User: The target is the HigA family addiction module antidote protein from Pseudomonadota.

Target sequence: MGRMYNPPHPGETIGEDILPALGLSVTKAAEQLGVTRVALARVIHGKAAISATMARRLEAWLNGPEDGPSAESWLRGQLAYDLRQAEQAPWPRVQPARAARGGASDTRPRAGLQGTTASSGKPSRRERSGRGSKLS

Starting binder: SSRSAREIMADFLEWFYGGEGEPTEEDAREAIREMREEPPSSEEAVEEIVEEIREYARRPGAKISSSGPLSEEEIEALRRYVEEVLRQ

The predicted pose of the binder on its target:
């Protein structure tokens, strides 16, 4: 799946295209998928990521890859969206694993080995990688 | 005039669930419970739910936003309702 320049959240197609084409409500679709209405609605509105588990539910629901997107296709769409969103923020402060070297082992300090633990030391900045709490 | 928390939740859910008909009070209570995922504390869960709804109320075209952004009085009424629902 190619990367769109400013892609919408992949879940939006569920509400905009798939549900109308199937004549299904969010309530009925959530029942068929085996998720809560809130979990599905969050995905549809771009608030929650499509998890691997949700992607497998969507594939089974639409008979992918034969009649709808595969689980991998859903996850690739989510990946593209997540990266696009992350690119809107400044790069995180990261210390490279390998120090840069001048043309010789020179006298200047190796900036990449400052030992401040800054690349990982700010405990709360995980971005709440707790993606799972908002996914069904 | 100010909308009550129940009216706010009904407008929100009608939009959020794609216009399936008029949401009931039980729909609102269930949605609030489902919106709580893994709270660090009850107070944090209440504020997270309220803020999520406030964000949706700012979206153009959403029914919940048709009377403008949620006022501070409406936010406080919503906070109390969410808090009450989560205490059960």
């Amino acid at each position: 799946m190619g990367r769109m320049y400013n892609p919408p959240h992949p879940g939006e197609t569920i509400g905009e295209d798939i549900l109308p084409a199937l004549g299904l409500s969010v309530t009925k679709a959530a029942e068929q998928l085996g998720v809560t209405r809130v979990a599905l609605a969050r995905v549809i509105h771009g608030k929650a990521a499509i998890s691997a588990t949700m992607a497998r539910r969507l594939e089974a629901w639409l008979n992918g890859p034969e009649d709808g997107p595969s689980a991998e296709s859903w996850l690739r769409g989510q990946l593209a969206y997540d990266l696009r969103q992350a690119e809107q923020a400044p790069w995180p402060r990261v210390q490279p694993a390998r120090a840069a070297r001048g043309g010789a082992s020179d006298t200047r300090p190796r900036a990449g080995l400052q030992g401040t633990t800054a690349s990982s030391g700010k405990p709360s900045r995980r971005e709440r990688s707790g993606r799972g709490s908002k996914l069904s | 005039s100010s909308r009550s928390a129940r009216e706010i939740m009904a407008d929100f859910l009608e939009w959020f669930y794609g216009g399936e008909g008029e949401p009931t009070e039980e729909d609102a209570r269930e949605a609030i419970r489902e919106m709580r995922e893994e709270p660090p504390s009850s107070e944090e869960a209440v504020e997270e739910i309220v803020e999520e709804i406030r964000e949706y109320a700012r979206r153009p075209g959403a029914k919940i936003s048709s009377s403008g952004p949620l006022s501070e009085e409406e936010i406080e009424a919503l906070r109390r309702y969410v808090e009450e629902v989560l205490r059960q």

Reply: None of these binders has been made or tested, so all structures and binding effects are predictions.

User: Imagine the binder with F16->M and E55->S. How does its affinity compare?

Reply: Predicted affinity is lower. In the starting binder, F16 on helix 1 nestles against target V38, A41, R42 and H45, while E55 on helix 3 forms a salt bridge with target K47. The variant has no reliable modelled pose, and the two effects cannot be separated. The starting design remains the template.

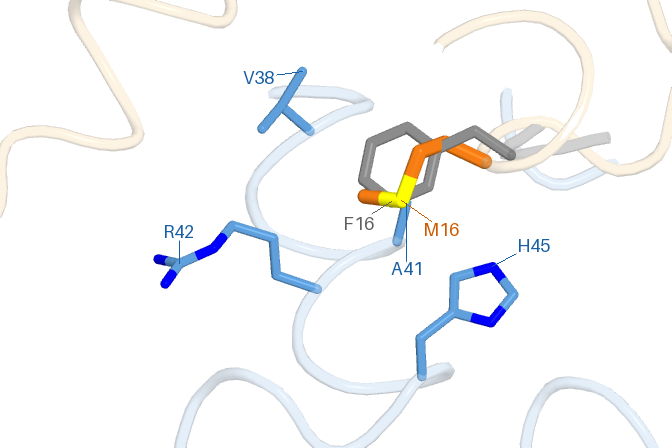
F16->M beside target V38, A41, R42 and H45, with the old side chain gray, the new one orange and target residues blue. These views use one predicted model apiece and draw its polar contacts as dashes; the text goes by what most predictions agree on, which may be fewer bonds.

User: What does E34->T in helix 2 do to affinity?

Reply: Predicted affinity holds steady. Threonine touches target T36 and V38 as glutamate does, suggesting that a shorter, neutral side chain suffices. Binder E38 gains a hydrogen bond to target T36, while bonds to target R42 and H45 are lost. The template stays.

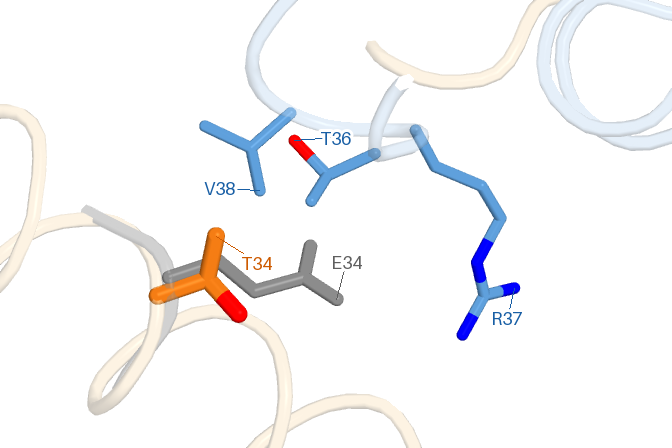
E34->T beside target T36, R37 and V38.

User: Does P39->K, in the loop after helix 2, reduce the hold on the target?

Reply: No, the predicted hold becomes much firmer. Neither residue makes lasting contact with the target. However, binder E38 gains a salt bridge to target R42, as binder M35 and E37 let go of it. Removing the rigid proline may let the end of the helix settle differently, though the contacts do not explain so large a gain. This becomes the template.

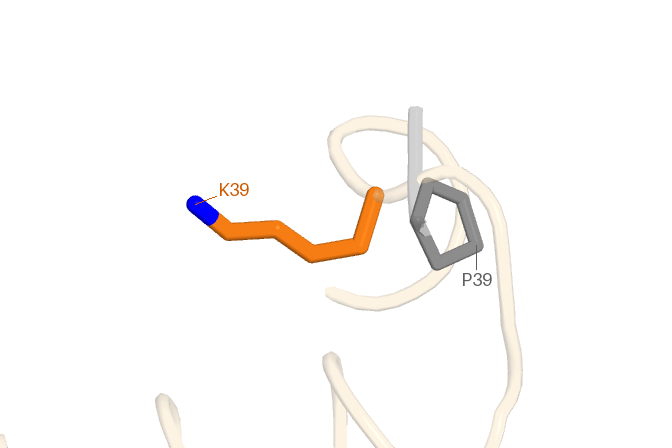
P39->K, with no target residue close enough to draw.

User: How does F16->Y change engagement?

Reply: It greatly weakens predicted engagement. Tyrosine keeps the backbone hydrogen bond to target H45 and still touches A41 and H45, but loses target V38 and R42. Binder E20 also loses its bond to the target V26 backbone. The added hydroxyl probably fits poorly in a site that suits a bare ring.

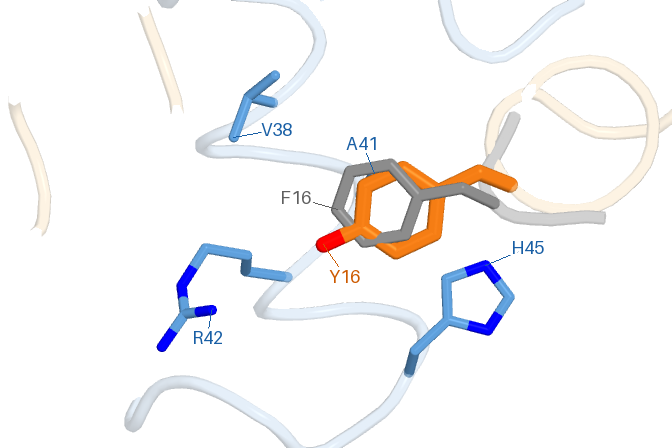
F16->Y beside target V38, A41, R42 and H45.

User: Does E38->Q in helix 2 make the binder stickier?

Reply: No, it is predicted to be about equally sticky. The salt bridge to target R42 becomes a hydrogen bond, and binder E55 gains a bridge to target K47. A charge at position 38 appears dispensable. The template keeps E38.

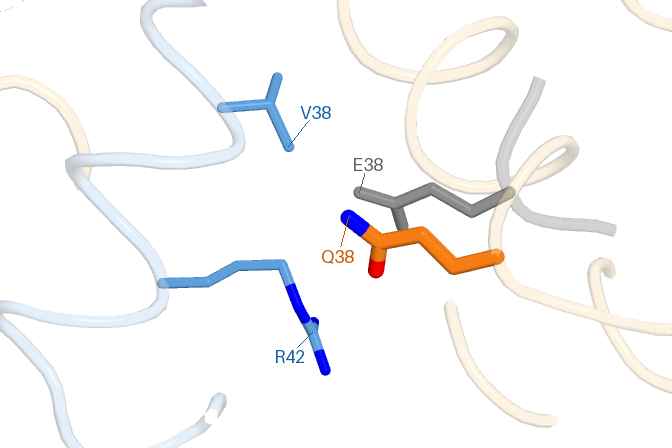
E38->Q beside target V38 and R42.

User: How does F16->L affect the bound state?

Reply: The modelled bound state is greatly destabilised. Leucine touches target A41 and H45, but loses V38, R42 and the backbone bond to H45. Binder E20, E30 and E34 also lose polar contacts. Being hydrophobic seems insufficient here, and the ring's flat shape probably matters.

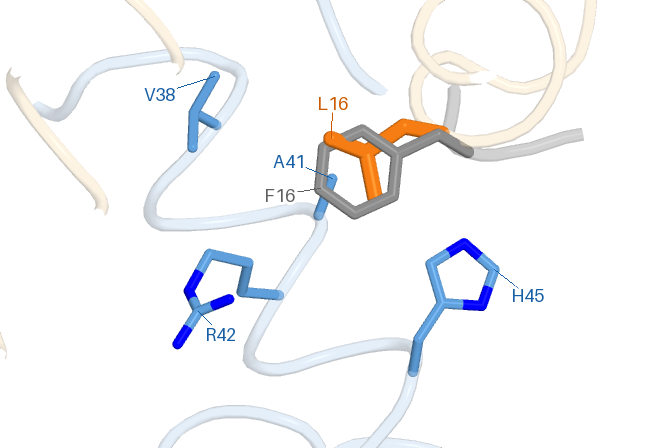
F16->L beside target V38, A41, R42 and H45.

User: Imagine the template with Y17->A and E20->D. How does affinity compare?

Reply: Predicted affinity is far lower, with no dependable pose. In the template, Y17 on helix 1 rests against target R37 and A41. From the following loop, E20 hydrogen-bonds to the backbone of target V26 and T27 and to the T27 side chain. Alanine removes the ring and aspartate shortens the reach, so either could be responsible.

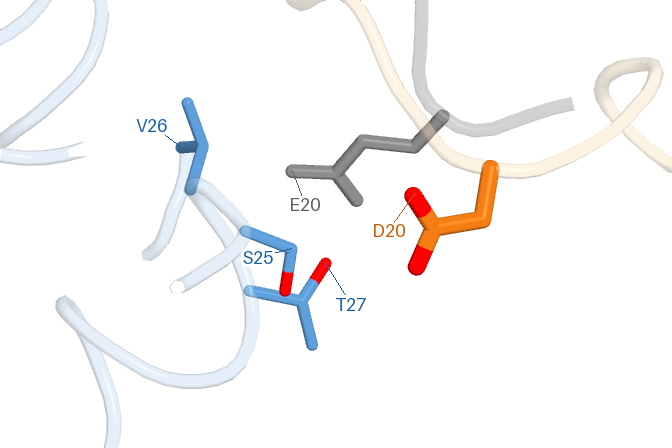
E20->D laid onto the template's pose, beside target S25, V26 and T27.

User: What do D27->F and A31->F, both in helix 2, do to affinity?

Reply: They lower predicted affinity. Binder F31 leans on target V38, which alanine only grazes. Binder F27 lies against target R37 but gives up aspartate's salt bridge. Losing that charge pair may outweigh the added packing, although neither substitution appears alone.

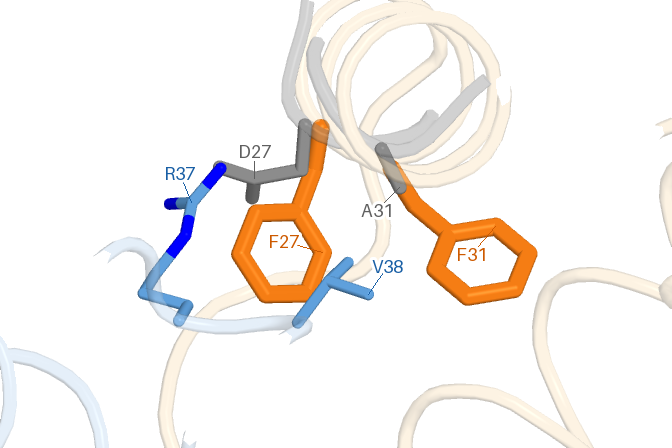
D27->F and A31->F beside target R37 and V38.

User: Does E30->D in helix 2 reduce the hold?

Reply: Yes, the predicted hold is reduced. Glutamate forms a salt bridge with target R37, whereas aspartate makes no lasting contact. Binder E34 also loses its bond to the target V38 backbone. With the charge unchanged, the shorter side chain or its poorer helix propensity may be the cause.

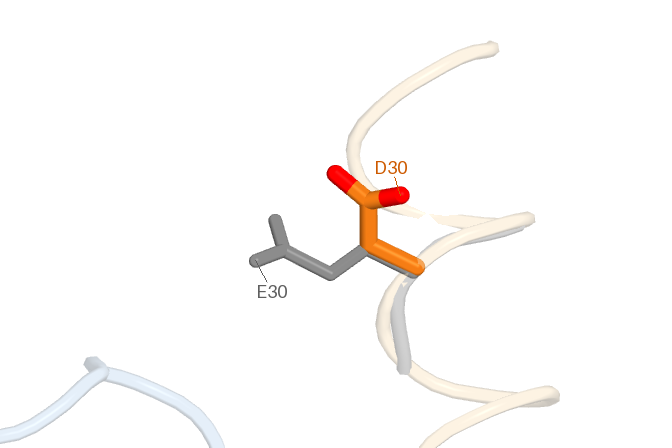
E30->D, with the old binder laid onto the new pose and no target residue close enough to draw.

User: How do Y17->W and M35->D change engagement?

Reply: Predicted engagement weakens sharply. Tryptophan keeps target R37 but loses A41. On helix 2, aspartate trades methionine's contact with target V38 for a salt bridge to R42. The new bridge apparently cannot make up for the lost nonpolar packing, but each substitution's share is unknown.

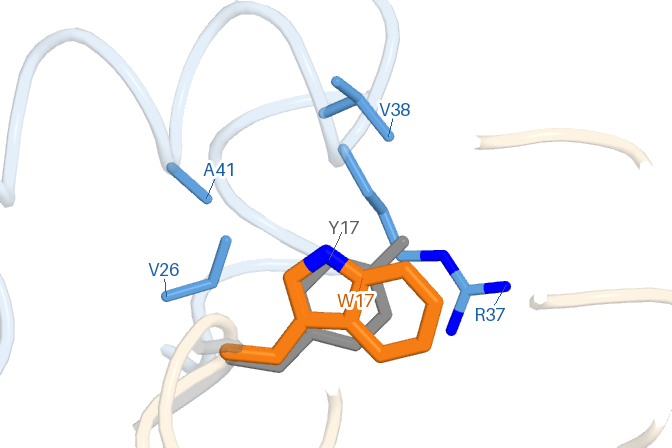
Y17->W beside target V26, R37, V38 and A41.

User: Does Y17->M make the binder stickier?

Reply: No, it is predicted to be much less sticky. Methionine also keeps target R37 and loses A41. Binder F16 slips off target V38, and binder E20 loses its bonds to the backbone of target V26 and T27. Tyrosine's particular shape may both fill this site and position its neighbours.

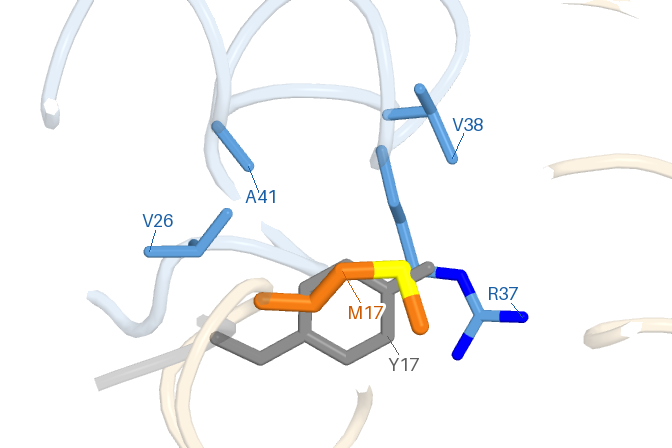
Y17->M beside target V26, R37, V38 and A41.

User: How do M35->Y and E38->W affect the bound state?

Reply: Its predicted stability is essentially unaltered. Tyrosine keeps methionine's contact with target V38 and adds R42, while tryptophan lies against R42 without glutamate's salt bridge. This patch seems to accommodate large rings without benefiting from them. The template stays.

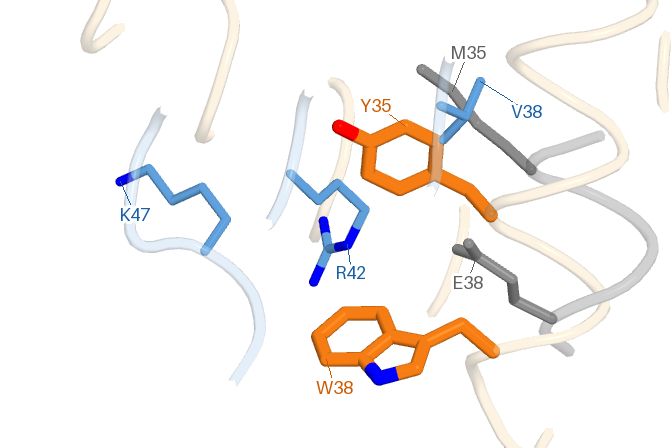
M35->Y and E38->W beside target V38, R42 and K47.

User: Imagine the template with W15->L and E34->F. How does affinity compare?

Reply: Predicted affinity is far lower, and no trustworthy pose emerges. In the template, W15 on helix 1 rests on target H45, while E34 touches target T36 and hydrogen-bonds to the V38 backbone. Leucine may cover the histidine poorly, or phenylalanine may crowd its site.

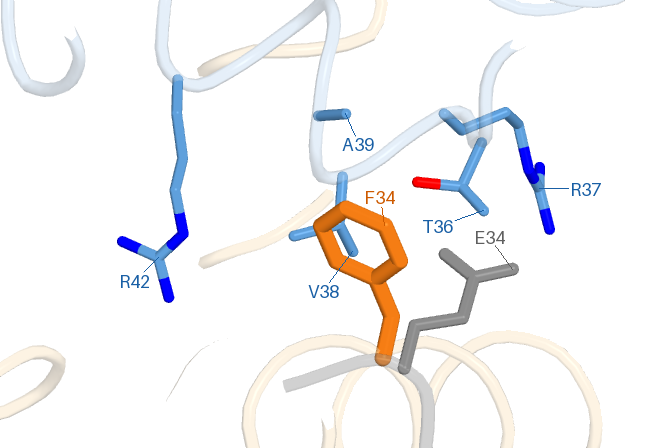
E34->F laid onto the template's pose, beside target T36, R37, V38, A39 and R42.

User: What do A31->F and E38->L do to affinity?

Reply: They raise predicted affinity. Binder F31 makes fuller contact with target V38 than alanine does, although binder F16 loses touch with that valine. Leucine lies along target R42, and binder E48 on helix 3 takes over the salt bridge. Binder M35 also gains contact with R42. Nonpolar cover for the valine and the arginine's stem plausibly helps, but the credit belongs to the pair. Both join K39 in the new template.

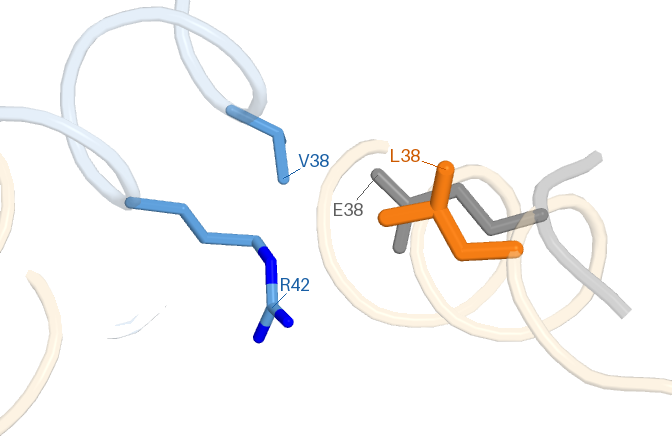
E38->L beside target V38 and R42.

User: Do F16->M and E34->S reduce the hold?

Reply: Yes, the predicted hold is reduced. Methionine keeps target A41 and H45, including the backbone bond, but loses R42. Serine keeps target V38 but loses T36. Either loss of surface could account for the decline.

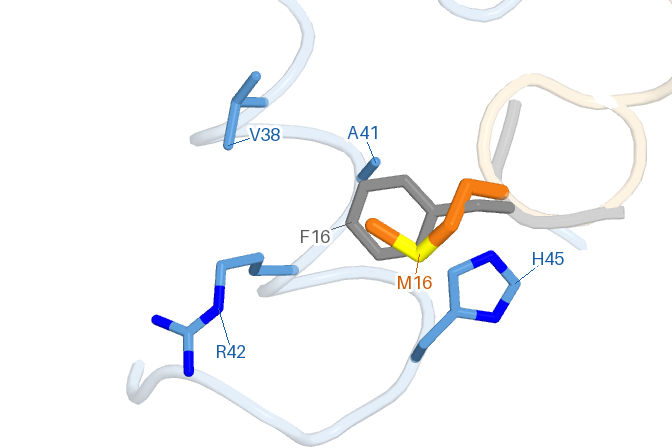
F16->M beside target V38, A41, R42 and H45.

User: How does F16->G change engagement?

Reply: Predicted engagement is far weaker, and the pose becomes uncertain. Glycine has no side chain to lay against target A41, R42 and H45, and may also loosen helix 1. This again suggests that the site depends on phenylalanine's shape.

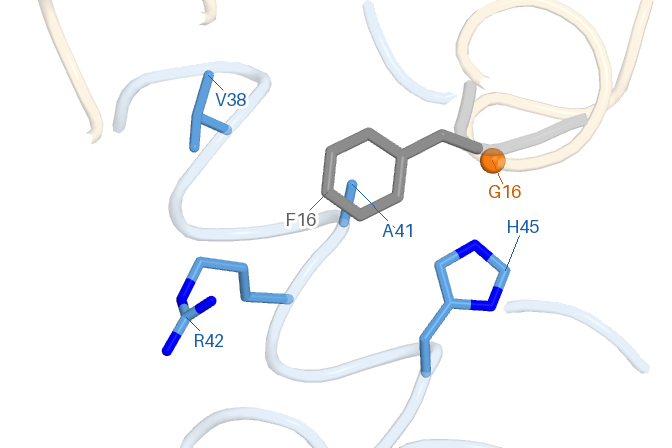
F16->G laid onto the template's pose, beside target V38, A41, R42 and H45.

User: Do E20->R and E48->D make the binder stickier?

Reply: No, it is predicted to be far less sticky. Glutamate 20 accepts hydrogen bonds from target V26 and T27, a role arginine cannot fill. Aspartate 48 loses the salt bridge to target R42, perhaps for lack of reach. Neither new residue keeps a stable contact, so both may contribute.

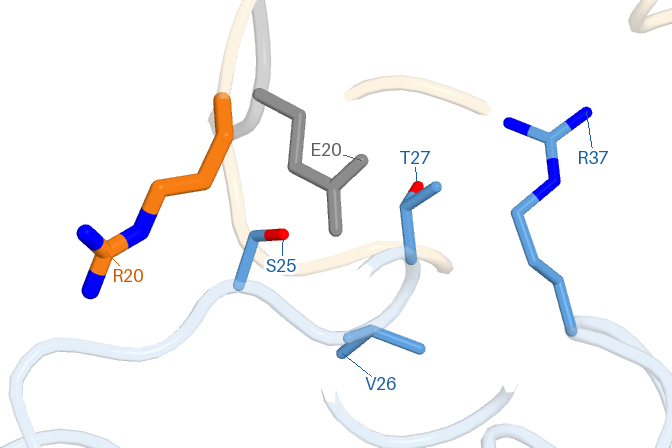
E20->R beside target S25, V26, T27 and R37.

User: How do Y17->N and E52->H affect the bound state?

Reply: The modelled bound state is strongly destabilised, with no credible pose. In this template, Y17 spans target R37, V38 and A41, while E52 on helix 3 bridges to target R42 and touches K47. Losing the ring is a plausible cause, given Y17->M, but the histidine may also matter.

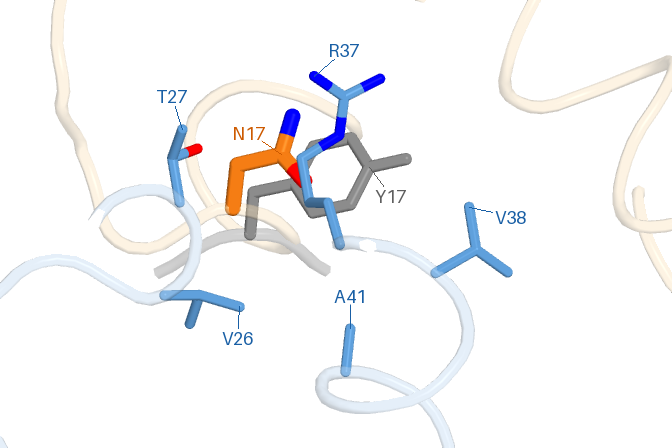
Y17->N beside target V26, T27, R37, V38 and A41.

User: Imagine the template with E30->Q and E52->Y. How does affinity compare?

Reply: Predicted affinity is comparable. Glutamine loses the salt bridge to target R37, and tyrosine loses the one to R42 while still touching K47. Neither bridge seems essential, perhaps because binder D27 and E48 pair with the same arginines. The cost of E30->D may therefore involve more than its lost bridge. The template stays.

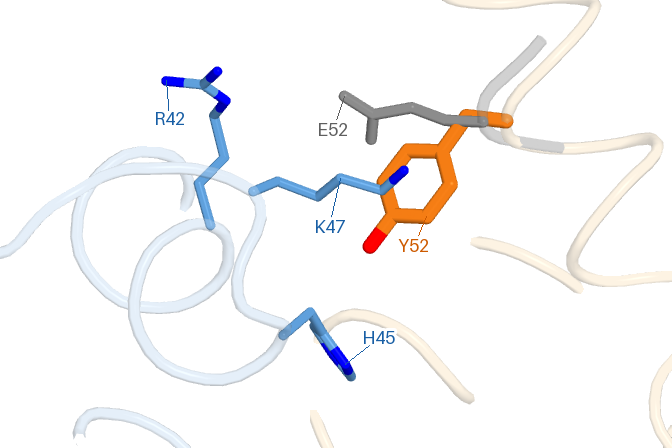
E52->Y beside target R42, H45 and K47.

User: Which design is best overall?

Reply: The template carrying A31->F, E38->L and P39->K, which is predicted to bind far better than the start.

Final binder: SSRSAREIMADFLEWFYGGEGEPTEEDAREFIREMRELKPSSEEAVEEIVEEIREYARRPGAKISSSGPLSEEEIEALRRYVEEVLRQ

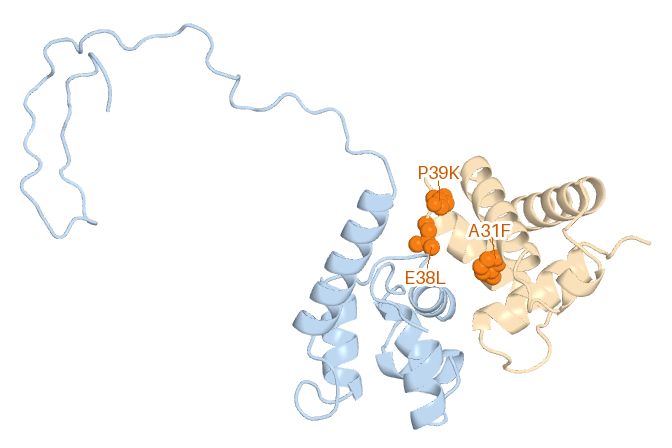
The final complex, with the target pale blue, the binder pale orange and side chains that differ from the start as orange spheres.

User: What does this target want from a binder?

Reply: The predictions favor binder F16 and Y17 against the target helix spanning R37 to H45. Even similar aromatic or hydrophobic replacements fare poorly. They also favor keeping W15 against target H45 and E20 bonded to target V26 and T27, though those positions change only in pairs.

On helix 2, they favor F31 and L38 together as nonpolar cover for target V38 and R42. Lysine is preferred to proline at binder position 39, probably indirectly, since its charge ends up near target R42.

Acidic binder residues complement the target's positive charges: D27 and E30 at R37, E48 and E52 at R42, and E55 at K47. Some of these bridges are expendable, and position 34 tolerates threonine. The predictions argue against replacing F16 or Y17, shortening E30 to aspartate and, less certainly, removing the acid at 27 or shortening or reversing the one at 20.